# Fitting a minibinder to toxin CcdB

A phenylalanine at the very end of the chain is the most distinctive residue of this site on CcdB, a toxin from Gammaproteobacteria. Nearby are a helix carrying another phenylalanine and two aspartates, some strands, and a loop rich in leucine and isoleucine.

Target sequence: MQYHAYRNGSNSKEYPYLIDVQSDLIDLLETRMVIPLVPLAYAQHQVPVRISPIIDIEGDSFILMTSEMASVPLSILKEQICSVENQRQVIKDAVDFLFDGF

Starting minibinder, 91 residues: MSENEKRLVELLKEMFDELERNGHDPSNIDRNSRLYKIMEEIGHVRLDQDKEGGLAAEVRRLLRKLKREYPLFARILMIVIVEVRQARRAQ

Computed backbone of the complex, before any changes:
Amino acid sequence: MQYHAYRNGSNSKEYPYLIDVQSDLIDLLETRMVIPLVPLAYAQHQVPVRISPIIDIEGDSFILMTSEMASVPLSILKEQICSVENQRQVIKDAVDFLFDGF
Amino acid sequence: MSENEKRLVELLKEMFDELERNGHDPSNIDRNSRLYKIMEEIGHVRLDQDKEGGLAAEVRRLLRKLKREYPLFARILMIVIVEVRQARRAQ
Repeated sequence: MQYHAYRNGSNSKEYPYLIDVQSDLIDLLETRMVIPLVPLAYAQHQVPVRISPIIDIEGDSFILMTSEMASVPLSILKEQICSVENQRQVIKDAVDFLFDGF
Repeated sequence: MSENEKRLVELLKEMFDELERNGHDPSNIDRNSRLYKIMEEIGHVRLDQDKEGGLAAEVRRLLRKLKREYPLFARILMIVIVEVRQARRAQ
């Protein structure tokens, strides 16, 4: 579901969570477009703020790694954690910035 | 404008023509359609080879027009490009 956070079903420590950024009006049946989150505490390098904004999940801060956007099988999105719809504009702006810089 | 950028302009114009002439349903995408094949061809254009400060203005204009006039299909194009890139990396 768009603008929802999922635990990464691949059990990656680098990317513990995935944000679904695919419109619910788009159906590709077996996959969803996602952006991985990196814990802010693990970020040792400068990243562009606009394309890699900070997202809050249950009191913890993460970097939205928009450049790492990927299509994943639905089996990876089995544990829904929470809605991030309250941060949709930040996420949408990052996705639009990636598209406009294409 | 590079040869890759000229090819991309041609493909984007073909995508617009296809969208204007035929109905396509974003909630039921046909992977065998002409539209999908055009989008895959766009994804195969080697943009990583262009070092001169990003995309040509004409490409950017067409992409912005696509986002404005066909916002869901602009997102579908983005998805197809990502999937093509993933498939290349898996090789």

None of these binders has been made or tested, so every structure and outcome is a computed prediction. Each variant is compared with the parent sequence, meaning the best design so far, and all replacements are in the binder.

## 1. E3K, L63F and R75M

Under E3K, L63F and R75M, predicted affinity drops sharply, and no reliable binding mode emerges. In the parent sequence, L63 rests against target F99 and F102, R75 forms a salt bridge with target D96, and E3 has no lasting contact. Crowding at position 63 or the missing charge at 75 could be responsible, but the effects can't be separated.

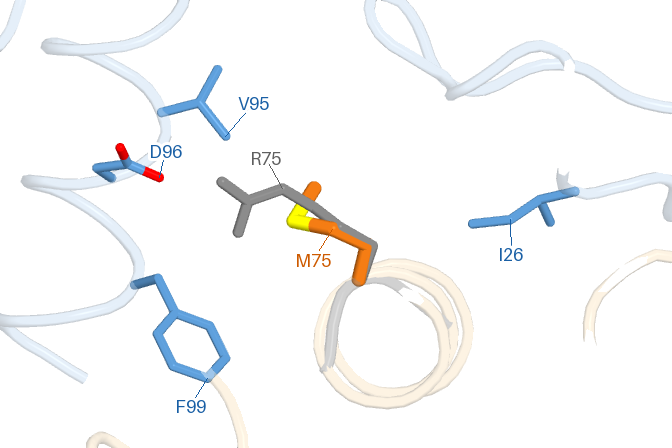
R75M overlaid on the parent's pose (old side chain gray, new orange), with target I26, V95, D96 and F99 in blue. These views use one predicted model apiece and draw its polar contacts as dashes; the discussion ignores those that don't recur across predictions.

## 2. P26M, L55I and M78Y

With P26M, L55I and M78Y, the modelled complex seems far more loosely bound, and its geometry is uncertain. Binder P26 originally shares a backbone hydrogen bond with target D27, and binder L55 touches target F102. M78, on binder helix 4, nestles among target M69, V95, L98 and F99, where a rigid, hydroxyl-bearing tyrosine may fit poorly.

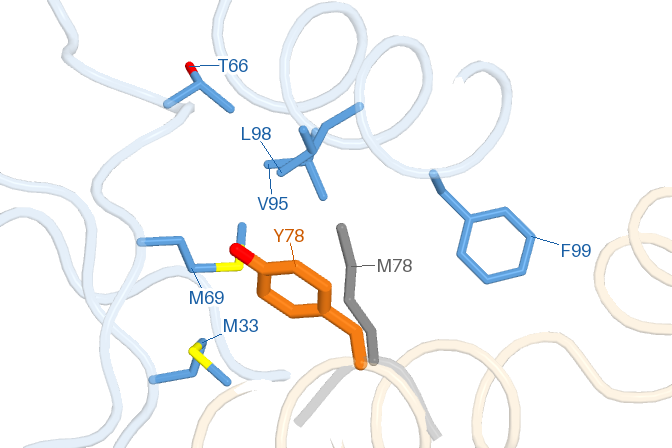
M78Y overlaid on the parent's pose, with target M33, T66, M69, V95, L98 and F99.

## 3. A74K

Following A74K, predicted binding is severely impaired, with no dependable placement. This small alanine on binder helix 4 sits against target F99. A long, charged lysine probably finds neither room nor a suitable partner there.

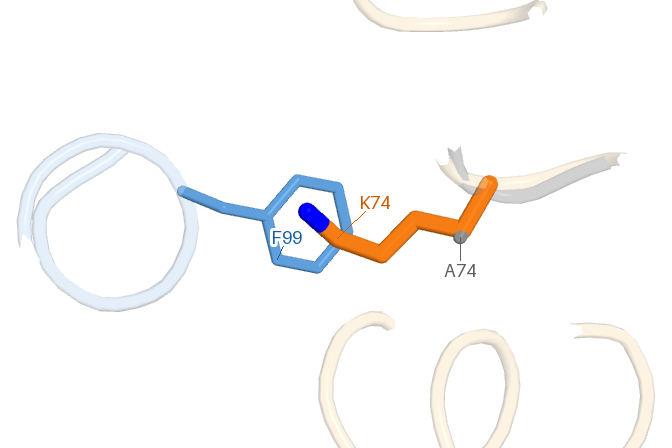
A74K overlaid on the parent's pose, with target F99.

## 4. L47F, K67R and R75E

The binder with L47F, K67R and R75E is predicted to outbind the parent sequence, and all three carry forward. On binder helix 2, F47 reaches target F102, where leucine made no stable contact. Binder R67 keeps lysine's contacts with target F99 and D100. Binder E75 gives up the salt bridge to target D96, instead hydrogen-bonding to the backbone of target S23 and touching I26. Binder M78 also loses contact with target L98. No single replacement can take the credit.

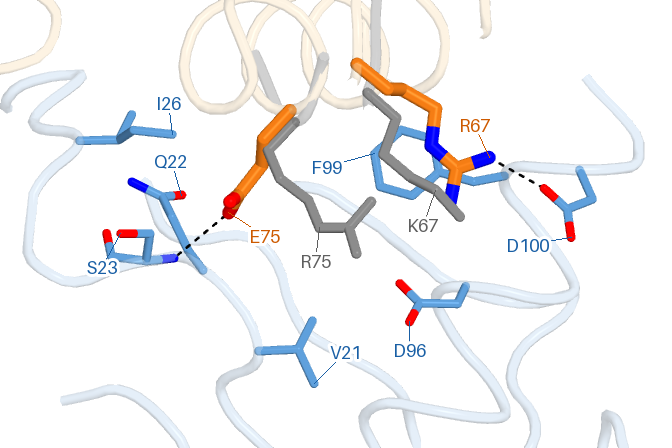
R75E and K67R, with target V21, Q22, S23, I26, D96, F99 and D100.

## 5. E75Q

With E75Q, affinity is expected to fall steeply, and the binder has no settled position. Binder E75 hydrogen-bonds to the backbone of target S23 and lies against I26. Glutamine is similar in size and can also hydrogen-bond, so those contacts don't explain the loss.

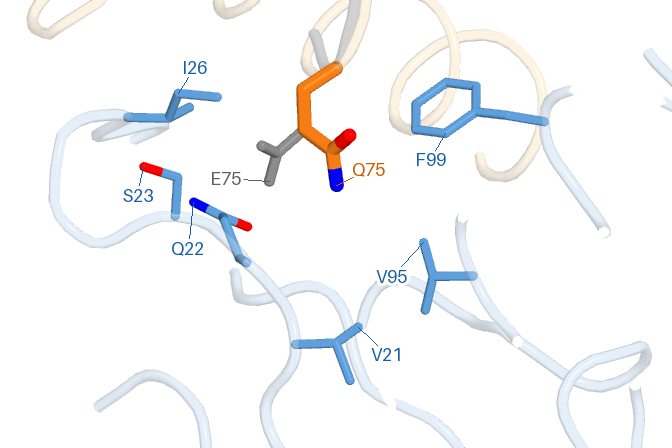
E75Q overlaid on the parent's pose, with target V21, Q22, S23, I26, V95 and F99.

## 6. R67K

Under R67K, computed affinity goes up, and the restored lysine joins the parent sequence. Both side chains reach from binder helix 3 to target F99, but the salt bridge moves from target D100 to D96. Lysine may suit that aspartate now that binder position 75 no longer pairs with it.

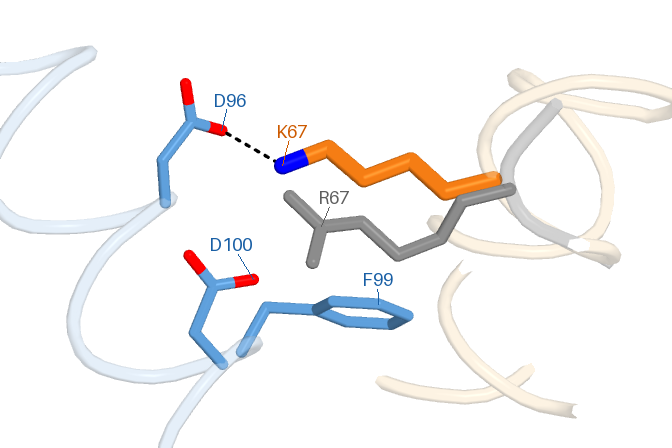
R67K, with target D96, F99 and D100.

## 7. L55M, R60E and E83P

With L55M, R60E and E83P, the predicted complex seems much looser and lacks a convincing arrangement. Beforehand, binder L55 contacts target F102, binder R60 grazes target D100, and binder E83 hydrogen-bonds to target S71. Proline would remove that bond and could distort helix 4, while glutamate at 60 might repel the aspartate.

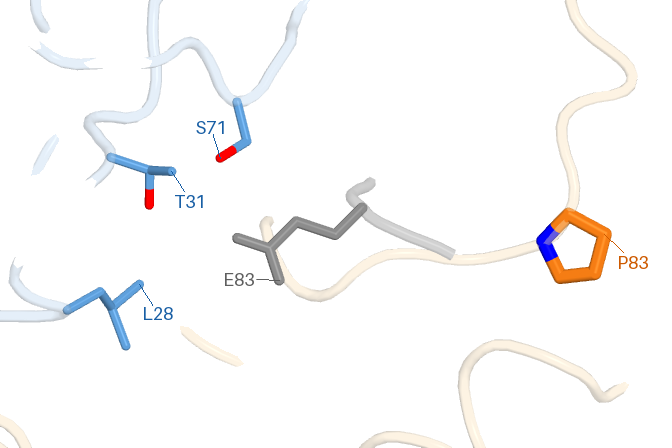
E83P overlaid on the parent's pose, with target L28, T31 and S71.

## 8. D50M and E75Q

Following D50M and E75Q, the complex shows improved predicted binding, and both are kept. Binder Q75 retains the hydrogen bond to the backbone of target S23, adds one to that of V21, and fits against target Q22, I26 and M33. Unlike a carboxylate, its amide can donate hydrogen bonds as well as accept them. Binder M78 also gains contact with target M33.

Yet E75Q alone fares very badly in variant 5. The difference is D50M, on binder helix 2, where neither side chain holds a contact with the target. An indirect effect on the binder's fold or charge is possible, but the contacts leave this unexplained.

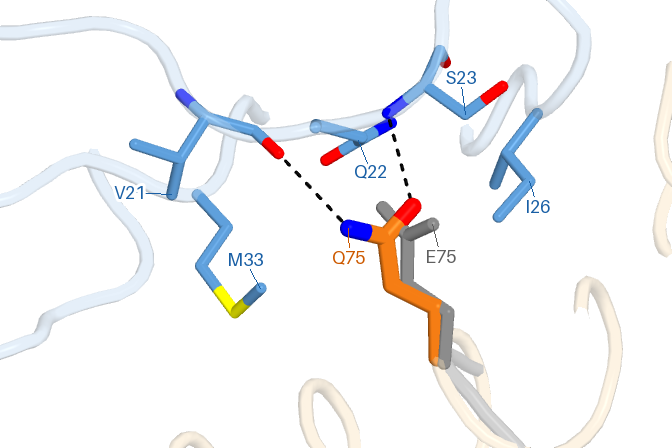
E75Q, with target V21, Q22, S23, I26 and M33.

## 9. R60Y and L72Y

The binder with R60Y and L72Y falls far short of the parent sequence in predicted binding and can't be placed reliably. In the parent, R60 now hydrogen-bonds to the backbone of target D100, while L72 leans on target L25 and I26. Tyrosine may lack the flexible reach for the first job and be too bulky for the second.

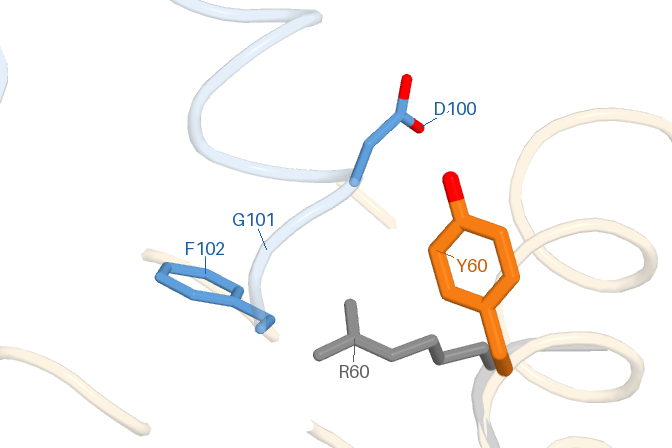
R60Y overlaid on the parent's pose, with target D100, G101 and F102.

## 10. I29N and K67H

Given I29N and K67H, affinity is expected to decrease greatly, with no trustworthy docking. Binder loop residue I29 makes a hydrophobic contact with target L28 that asparagine would probably weaken. Histidine, shorter than lysine and mostly neutral, is unlikely to preserve binder K67's salt bridge to target D96.

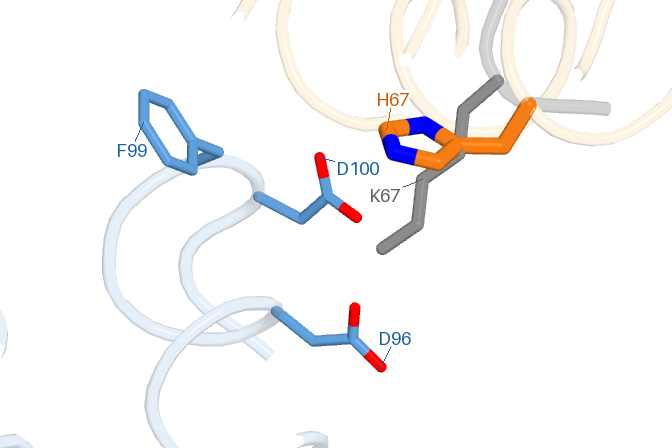
K67H, with target D96, F99 and D100.

## 11. L72K

Under L72K, modelled affinity goes down a long way. The lysine still touches target L25 and I26, as leucine does, and even reaches target S23. The likely cost is placing a charge beside hydrophobic side chains, so an added contact need not mean a better fit.

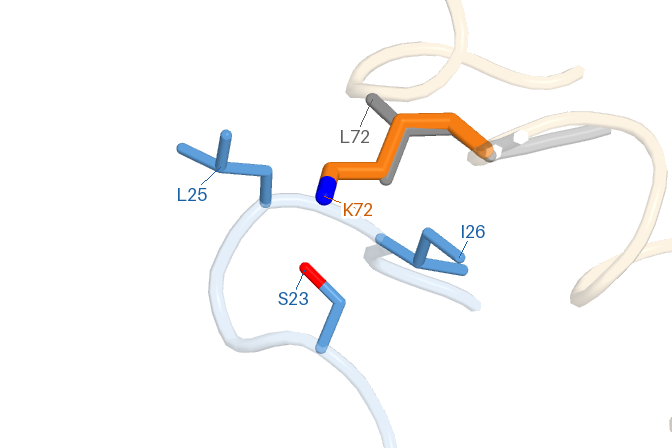
L72K, with target S23, L25 and I26.

## 12. K67R

With K67R, the computed complex seems more loosely bound. Arginine keeps the contact with target F99 and forms salt bridges to both D96 and D100, but binder R60 loses its hydrogen bond to the backbone of target D100. That trade may be unfavorable here, and the preference for lysine agrees with variant 6.

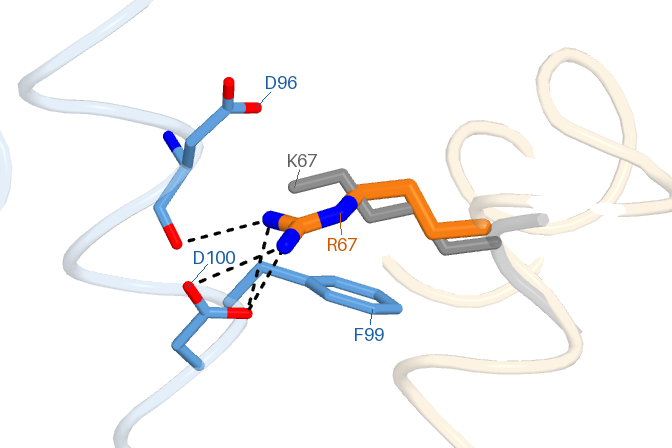
K67R, with target D96, F99 and D100.

## 13. L72H and R85A

Following L72H and R85A, predicted binding is badly impaired and no clear pose remains. Binder R85 has no persistent target contact, so suspicion falls on putting polar histidine where leucine meets target L25 and I26. An indirect effect of R85A can't be excluded.

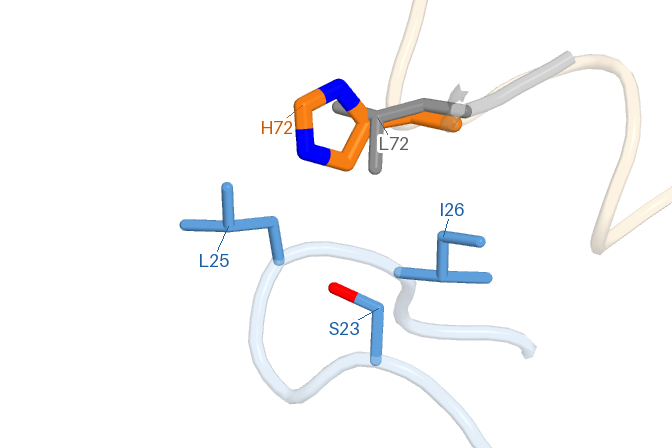
L72H overlaid on the parent's pose, with target S23, L25 and I26.

## 14. R46F and M78Q

The binder with R46F and M78Q is predicted to underperform the parent sequence by a wide margin, with its position unresolved. In the parent, R46 lies against target F102, and M78 is surrounded by target M33, M69, V95, F99 and F102. Glutamine has about methionine's length, but burying its amide there is probably costly. R46F may also contribute.

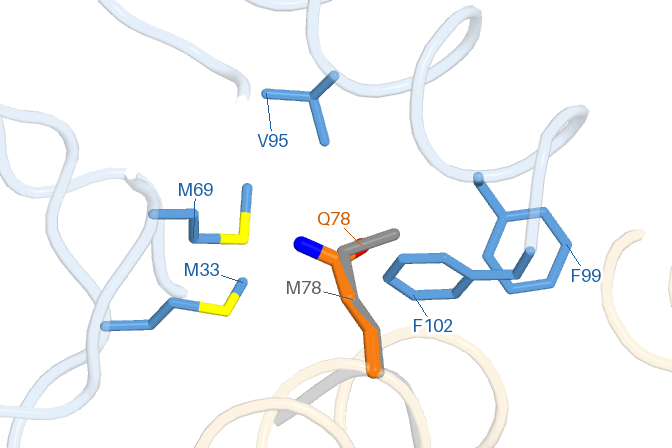
M78Q overlaid on the parent's pose, with target M33, M69, V95, F99 and F102.

## 15. V82N

With V82N, affinity is expected to plunge, leaving no well-defined complex. V82, on binder helix 4, covers target M69 and A70. Asparagine would probably have to shed water against this nonpolar patch without gaining hydrogen bonds in return.

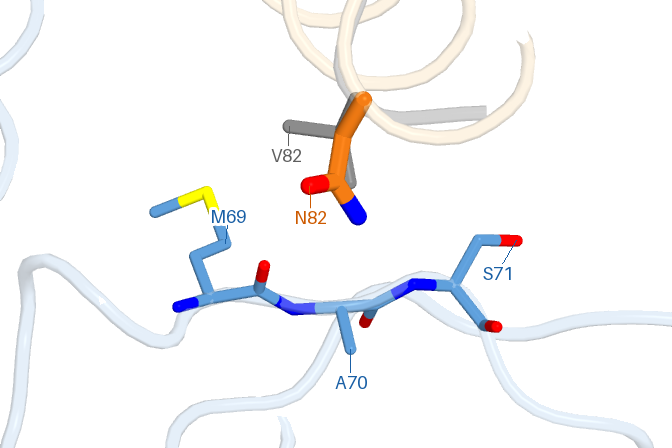
V82N overlaid on the parent's pose, with target M69, A70 and S71.

## 16. I29P and M78F

Under I29P and M78F, predicted affinity drops heavily, and the binding mode becomes uncertain. Phenylalanine is hydrophobic, but its ring may not follow the pocket between target M33, M69 and F99 as methionine does. Proline could equally reshape the binder loop that touches target L28.

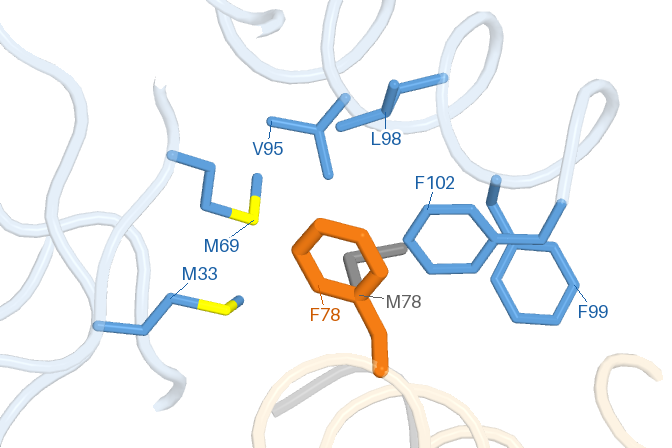
M78F overlaid on the parent's pose, with target M33, M69, V95, L98, F99 and F102.

## 17. L55D, L72I and I79L

With L55D, L72I and I79L, the modelled complex seems far weaker and has no reliable geometry. In the parent sequence, L55 only brushes target F102, L72 meets target L25 and I26, and I79 tucks against target Q22, L28 and M33. Altered branching could spoil the packing, or the new aspartate could sit poorly near the aromatic ring.

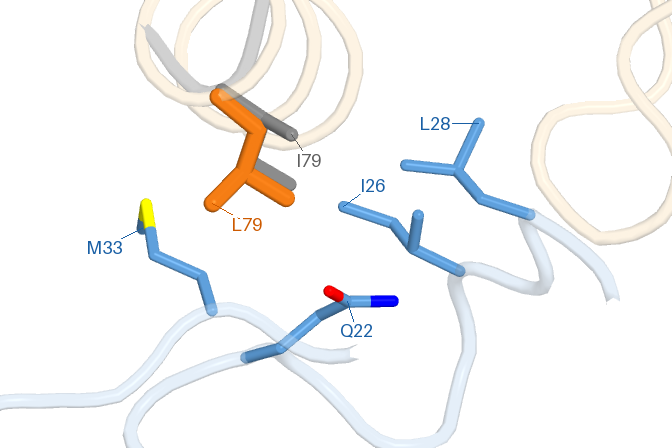
I79L overlaid on the parent's pose, with target Q22, I26, L28 and M33.

## What this target wants

The best design is variant 8, which differs from the start by L47F, D50M and R75Q and is predicted to bind far better.

Final sequence: MSENEKRLVELLKEMFDELERNGHDPSNIDRNSRLYKIMEEIGHVRFDQMKEGGLAAEVRRLLRKLKREYPLFAQILMIVIVEVRQARRAQ

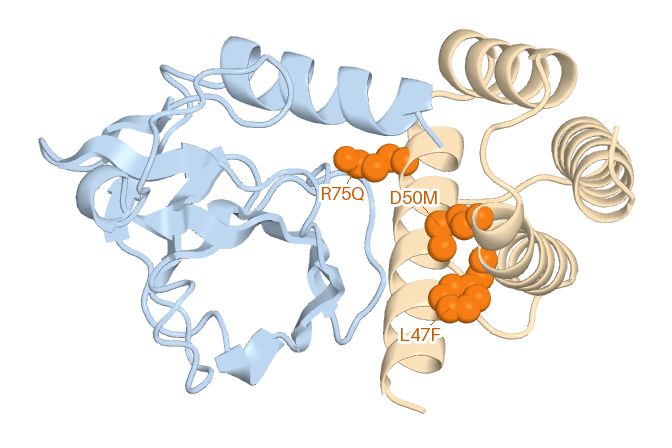
The final complex, with the target pale blue, the binder pale orange and side chains that differ from the start as orange spheres.

The predictions favor a closely fitted hydrophobic face on binder helix 4: leucine at 72, a small alanine at 74, flexible methionine at 78, isoleucine at 79 and valine at 82. Single replacements support the choices at 72, 74 and 82, while the evidence at 78 and 79 comes from combinations. Binder I76 extends this face to target I26, and binder L63 and I81 cover target F102.

Around that core, they favor lysine over arginine at binder position 67, paired with target D96, and glutamine at 75 against the target's loop backbone, though only alongside D50M. Binder P26, S27, R31, R60, E83 and Q86 supply further hydrogen bonds. Avoid charged or polar side chains on the hydrophobic face, and be wary of aromatic rings at 72 or 78 and proline within helix 4.